Q: What is the starting design, and how does it sit?

A: It is a nanobody against a MazG-like nucleotide pyrophosphohydrolase from Caudoviricetes.

Target: MNTNEHLLLDIENTANTLRNYLEEAERNAKRTLEAMSAGKYINTTGFGALGHQLPFDLAVTTERLAGLVKMAQLAGLTEEQIQTAYENGAIGMSARFERDRRAAEEA

Starting nanobody: QVQLVESGGGLVQAGGSLRLSCAASGFIFILYNMYWYRQAPGKEREWVAAISSFGSSTEYADSVKGRFTISRDNAKNTVYLQMNSLKPEDTAVYYCYVYIFQSYWGQGTQVTVSA

Computed backbone of the complex, before any changes:
Amino acid sequence: MNTNEHLLLDIENTANTLRNYLEEAERNAKRTLEAMSAGKYINTTGFGALGHQLPFDLAVTTERLAGLVKMAQLAGLTEEQIQTAYENGAIGMSARFERDRRAAEEA
Amino acid sequence: QVQLVESGGGLVQAGGSLRLSCAASGFIFILYNMYWYRQAPGKEREWVAAISSFGSSTEYADSVKGRFTISRDNAKNTVYLQMNSLKPEDTAVYYCYVYIFQSYWGQGTQVTVSA
């Protein structure tokens, strides 16, 4: 795998990591709202990385992604190629397959 | 220019095996999901199998699960369809497909499975 292909793979993986952190944040917010609606005490014991670490993880992952995009731009990769790598990581695999199948069947 | 060239089709008896290839060029192959479709006489084109960019995940139509295997060789810019336990209903023209802002299809390769 050449240097440009490694950059594109790193963008995809970093975008997927960012998506996973955002989904974890959403799940914890939903659990909190459900407990409040039921009148229950909010238990944060299971919030692990989300309790104290998640804002840091989000910031570091976002900074890494920005750096990879900049490196890809300087390496001469097109905006289309960079955006495709990002979307591959940021959009769930089933949704990507369904989008492409829909396009194929509508053609 | 995006090009997809299928090969490996032919005539085979039921229960036999066949391996299709699709040589891809004109785009950065590892960025894109690759697909196999087929079209039997008098039927609409139907999806058969999908493989993700970089090859980490695969999906199959129910009618071919356990019999067909999609794979890719990113060094050769080639996607494969290994077809085992072939049945007469697998008779079709098989197409390689990619979506890059628009649909791109290969010319297809004929697979004929005799009883």
């Amino acid at each position: 795998m050449n240097t440009n292909e490694h950059l594109l793979l790193d963008i995809e993986n970093t975008a997927n990591t960012l998506r996973n952190y955002l989904e974890e944040a959403e799940r914890n917010a939903k659990r909190t709202l459900e407990a409040m609606s039921a009148g229950k005490y909010i238990n944060t014991t299971g919030f692990g990385a989300l309790g104290h670490q998640l804002p840091f993880d989000l910031a570091v992952t976002t900074e890494r992604l920005a750096g990879l995009v900049k490196m890809a731009q300087l390496a001469g990769l097109t905006e289309e190629q960079i955006q495709t790598a990002y979307e591959n990581g940021a959009i769930g695999m089933s949704a990507r397959f369904e989008r492409d199948r829909r396009a194929a069947e509508e053609a | 220019q995006v090009q997809l060239v299928e090969s490996g089709g032919g005539l085979v008896q039921a229960g036999g095996s066949l391996r299709l290839s699709c040589a891809a060029s004109g785009f950065i192959f590892i960025l894109y999901n690759m697909y196999w479709y087929r079209q039997a006489p008098g039927k609409e084109r139907e999806w058969v199998a999908a493989i993700s960019s970089f090859g980490s995940s695969t999906e199959y139509a129910d009618s071919v699960k356990g019999r067909f295997t999609i794979s890719r060789d990113n060094a050769k810019n080639t996607v494969y369809l290994q077809m085992n336990s072939l049945k007469p209903e697998d008779t079709a023209v098989y197409y390689c497909y990619v979506y890059i802002f628009q649909s791109y299809w290969g010319q297809g390769t004929q697979v004929t499975v005799s009883a």

Numbering runs sequentially along each chain, without an antibody scheme. The site is mostly helical. Binder I28, L31 and F54 cover a patch around target L8, while binder N33, Y35 and E59 gather around target F97, D100 and R101. CDR3 reaches target A103 and A104. All structures and binding effects here are computed and would need testing in the laboratory.

Q: What happens with Y35->W and S53->L?

A: Predicted affinity is much lower, so the starting design remains the parent. Y35 hydrogen-bonds to target D100, and S53 to target N88. The candidate has no reliable pose, but two bulkier side chains may disrupt those bonds.

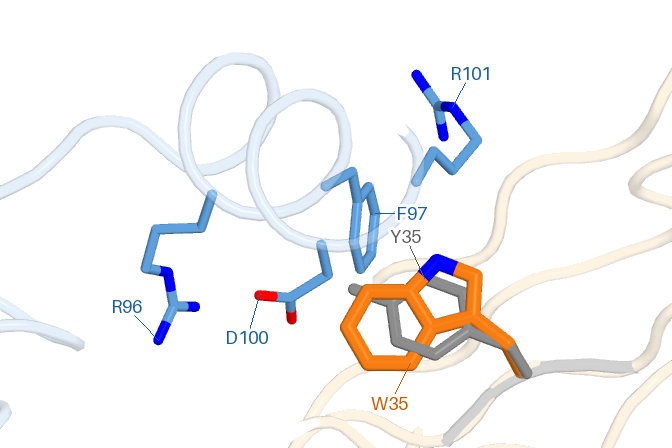
Y35->W overlaid on the parent's pose near target R96, F97, D100 and R101, with old side chains gray, new ones orange and target residues blue. Throughout, dashed lines are the polar contacts of just the one model drawn; only those that persist from model to model count as bonds in the text.

Q: And Y99->F with S103->Y?

A: The pair is expected to hurt and is dropped. In CDR3, phenylalanine keeps target A103 but loses target D100, perhaps for want of the hydroxyl. Y103 rests against target A107, where serine only grazes, apparently without compensating.

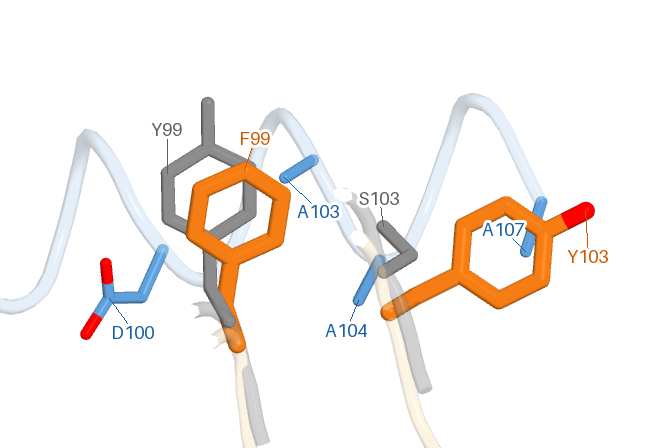
Y99->F and S103->Y near target D100, A103, A104 and A107.

Q: What about I51->T and S57->G?

A: Predicted affinity is much higher, and this becomes the parent. Both lie in CDR2. Position 51 only brushes target F97 either way, and glycine gives up serine's packing against target M93. The contacts don't explain the gain; glycine may let the loop adopt a more suitable shape.

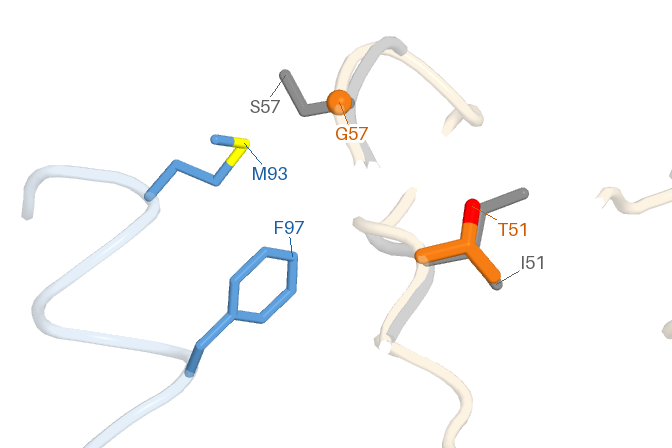
S57->G and I51->T near target M93 and F97.

Q: How do Y35->H and T51->I fare?

A: They are expected to help, and both carry forward. The smaller histidine preserves tyrosine's packing on target F97 and D100 and its hydrogen bond to D100. Restored I51 still hardly meets the target. Binder E59 gains contact with target S94, and binder Y97 with target D100, though neither change can be credited alone.

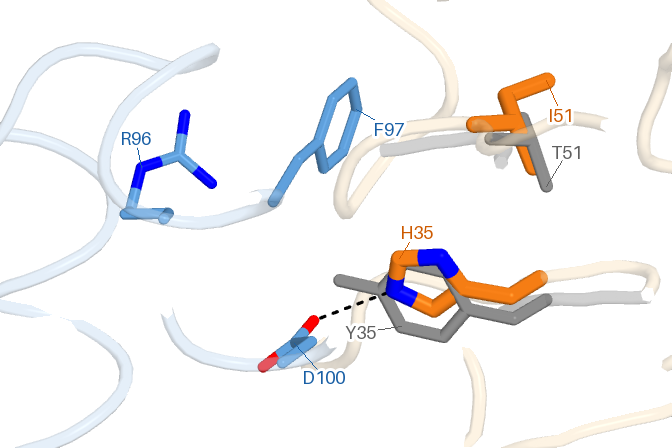
Y35->H and T51->I near target R96, F97 and D100.

Q: What about G57->E with Y97->R?

A: This is expected to hurt badly, so the parent stays. Binder Y97 lies against target D100 and A104 and hydrogen-bonds to their backbone. The candidate's pose is uncertain, but losing that ring or adding a charge beside target M93 and F97 could be responsible.

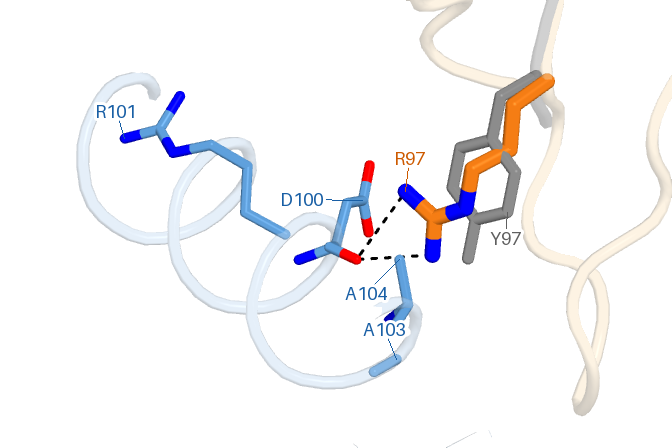
Y97->R near target D100, R101, A103 and A104.

Q: And N33->E with G57->S?

A: Predicted affinity falls sharply, and neither is kept. N33, in CDR1, hydrogen-bonds to target R96 and D100. No dependable pose emerges; glutamate may be too long there, and serine may undo whatever glycine offers the loop.

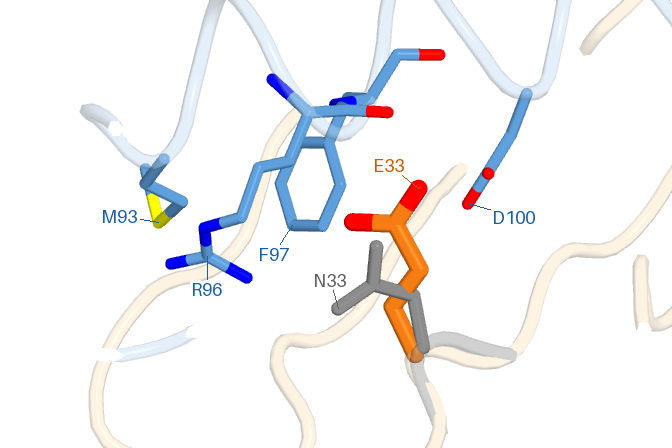
N33->E overlaid on the parent's pose near target M93, R96, F97 and D100.

Q: What do G57->Q and S103->T do?

A: They give much lower predicted affinity and are discarded. Glutamine reaches target M93. Threonine trades serine's hydrogen bond to the backbone of target A103 for packing against A103 and A107, and binder N33 loses its bond to target R96. The added packing seems a poor substitute.

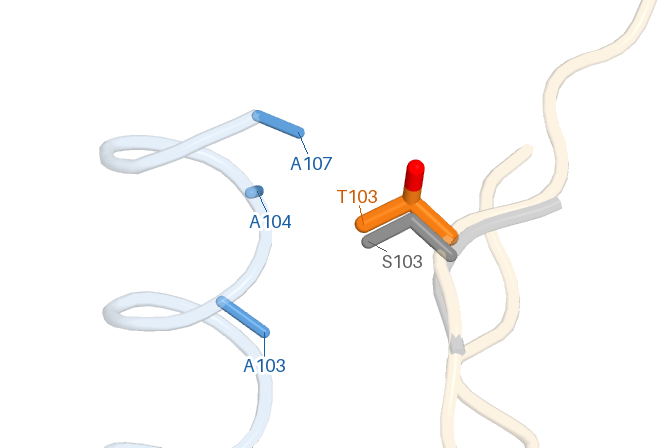
S103->T near target A103, A104 and A107.

Q: How about Y32->E and F54->L?

A: Together they are expected to hurt greatly, leaving the parent in place. Position 32 leaves target T84 and only skims target R96. F54 spans target M1, L9 and E12, whereas leucine meets just target L8. Binder I28, I30 and L31 also lose contacts, suggesting that the whole hydrophobic patch loosens.

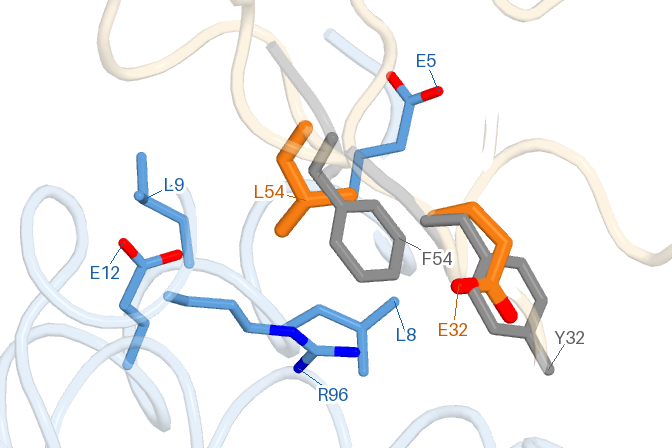
F54->L and Y32->E, with the parent overlaid on the new pose, near target E5, L8, L9, E12 and R96.

Q: What about I30->L with G57->F?

A: Predicted affinity is far lower, so both are dropped. In CDR1, leucine keeps target E5 but loses target M1. Phenylalanine settles against target M93, while binder N33 again loses its bond to target R96. Filling the space at 57 may displace neighbouring residues.

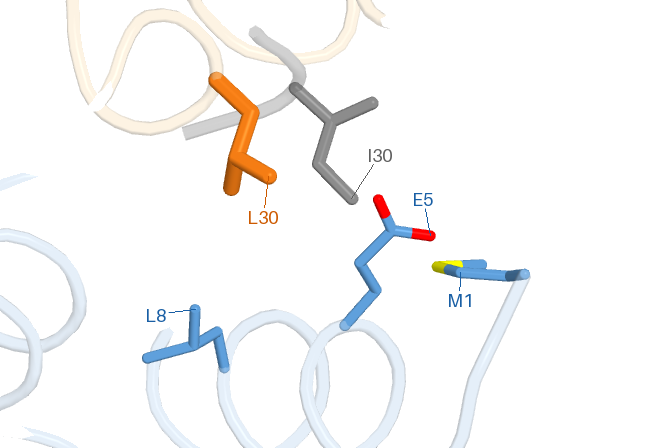
I30->L near target M1, E5 and L8.

Q: And H35->Y with G57->R?

A: This candidate is expected to hurt substantially and is set aside. Tyrosine keeps the bond to target D100 and adds target R101. Arginine lies against target M93 and F97 and bonds to target S94, while binder E59 loses its own bond to S94. Binder I28 and I30 lose target L8 and M1, so the local gains may unsettle the wider fit.

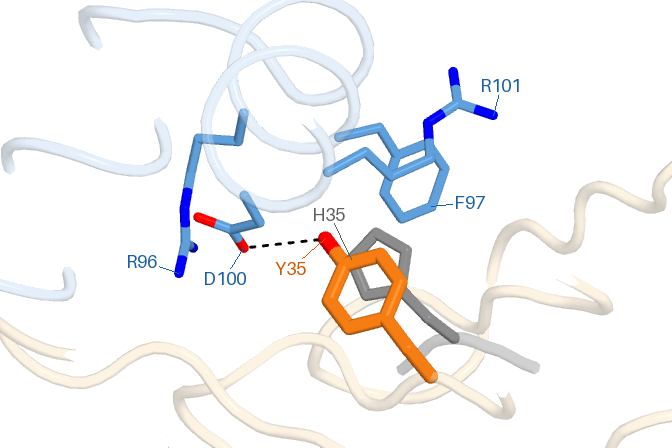
H35->Y near target R96, F97, D100 and R101.

Q: What happens with Y32->E and F101->S?

A: Predicted affinity is about the same, and the parent stays. Packing against target T84 and E80 fades, while binder F54 gains target L8, binder Y99 gains target R99, and binder S53 switches from target N88 to R96. Both rings seem dispensable here, which points to F54->L in the earlier Y32->E pairing without proving it.

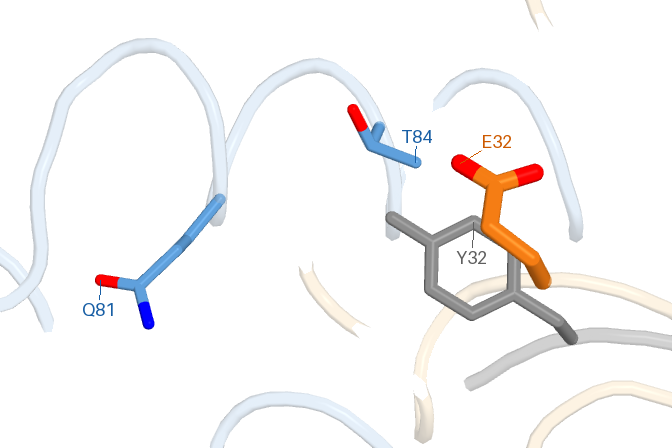
Y32->E near target Q81 and T84.

Q: How do I28->Y and N33->D fare?

A: Predicted affinity is higher, making this the parent. In CDR1, tyrosine keeps target L8 and adds target Q81. Aspartate turns the hydrogen bond with target R96 into a salt bridge, though it sits near the like charge of target D100. Binder S53 also bonds to target R96, giving up target N88. The broader ring, the charge pairing or both may account for the gain.

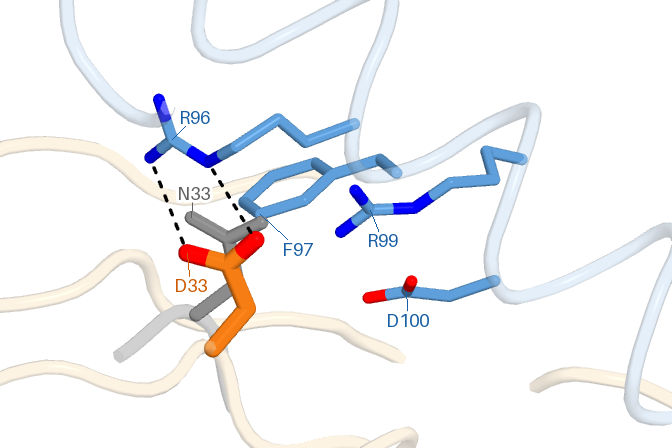
N33->D near target R96, F97, R99 and D100.

Q: What about D33->L with G57->Y?

A: They are expected to hurt considerably and are not kept. Leucine touches target R96 and F97 but cannot form the salt bridge, and binder S53 loses its bond to R96 too. Tyrosine covers target M93 and F97. Leaving the arginine without these partners is plausibly costly, as is replacing glycine.

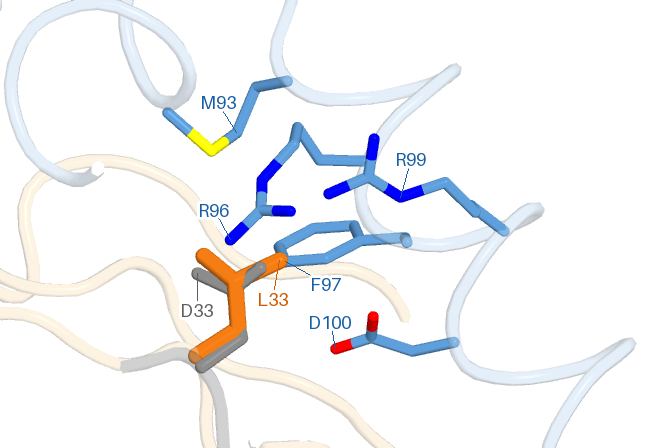
D33->L near target M93, R96, F97, R99 and D100.

Q: And H35->Y with Q102->G?

A: Little difference in affinity is expected, so the parent stands. Either ring at 35 meets target F97 and bonds to target D100, and binder position 102 makes no lasting contact. Bonds to target S94 and A103 disappear at little apparent cost. Tyrosine's tolerance here casts suspicion on G57->R in their earlier pairing.

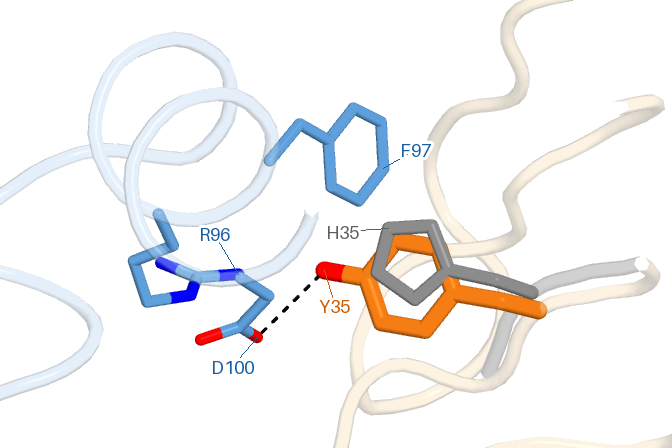
H35->Y near target R96, F97 and D100.

Q: What do S53->A and E59->Q do?

A: Predicted affinity hardly moves, and the parent is retained. In CDR2, alanine gives up hydrogen bonds to target E12 and R96. Glutamine stays against target F97, loses the bond to target S94, and replaces the salt bridge to target R101 with a hydrogen bond. Water may readily stand in for the lost polar contacts.

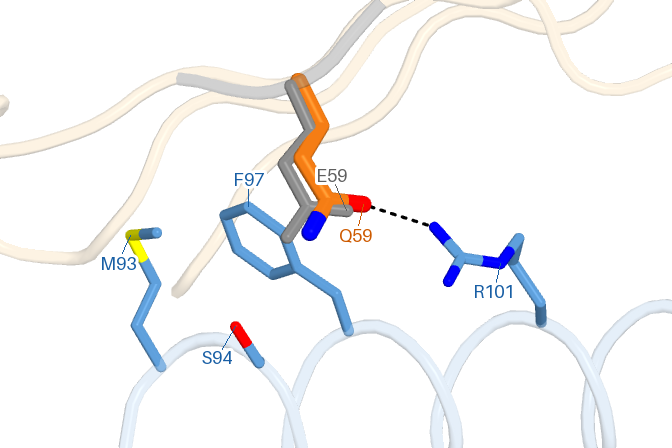
E59->Q near target M93, S94, F97 and R101.

Q: How about Y28->T and L31->Y?

A: Predicted affinity is much lower, and both are dropped. Threonine loses tyrosine's hold on target L8 and Q81. L31 nestles among target L8, Q81, T84 and A85, with a backbone hydrogen bond to target N88; Y31 meets target N13 instead. The ring may be too large for that niche, and binder I30 and Y32 lose contacts as well.

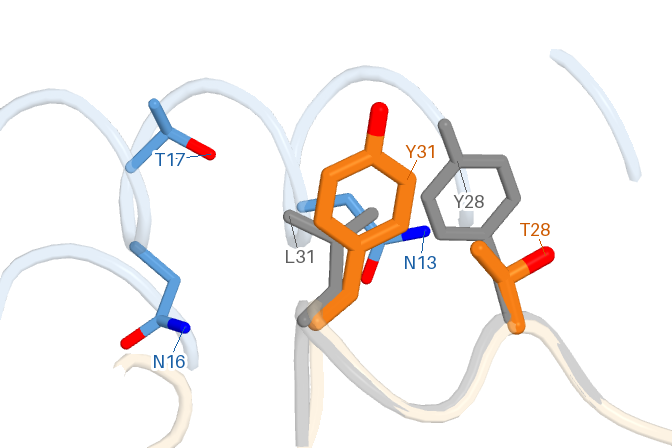
L31->Y and Y28->T, with the parent overlaid on the new pose, near target N13, N16 and T17.

Q: Which design comes out best overall?

A: The one carrying I28->Y, N33->D, Y35->H and S57->G. Its predicted affinity is much higher than the starting design's, and its interface is confidently modelled.

Final nanobody: QVQLVESGGGLVQAGGSLRLSCAASGFYFILYDMHWYRQAPGKEREWVAAISSFGSGTEYADSVKGRFTISRDNAKNTVYLQMNSLKPEDTAVYYCYVYIFQSYWGQGTQVTVSA

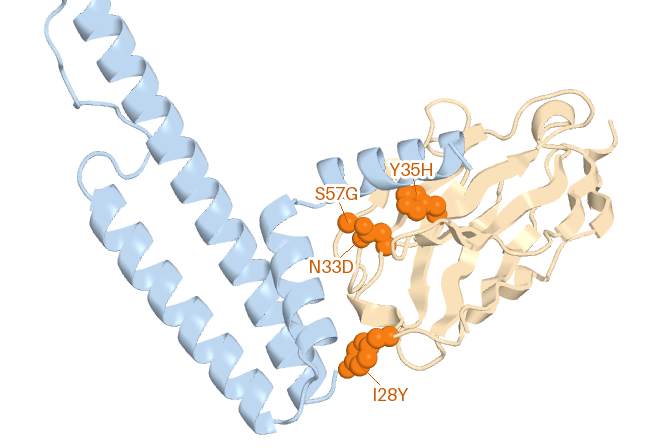
The final complex, with the target pale blue, the binder pale orange and side chains that differ from the start as orange spheres.

Q: What does this target want from a binder?

A: The changes come in pairs, so single-position preferences are inferences. The predictions favor hydrophobic coverage around target L8, with a broad side chain at binder 28, isoleucine at 30, leucine at 31 and an aromatic ring at 54. Around target R96, F97 and D100, they favor a short acidic residue at binder 33 and a hydrogen-bonding ring, histidine or tyrosine, at 35. Binder Y97, Y99 and S103 suit the stretch from target D100 to A104.

Glycine is favored at binder 57: every candidate replacing it has much lower predicted affinity, even with added contacts. Binder positions 32, 101 and 102 look more forgiving, as do modest changes at 53 and 59. The predictions argue against adding bulk at 31 or 57, shrinking 54, or leaving target R96 without a polar partner.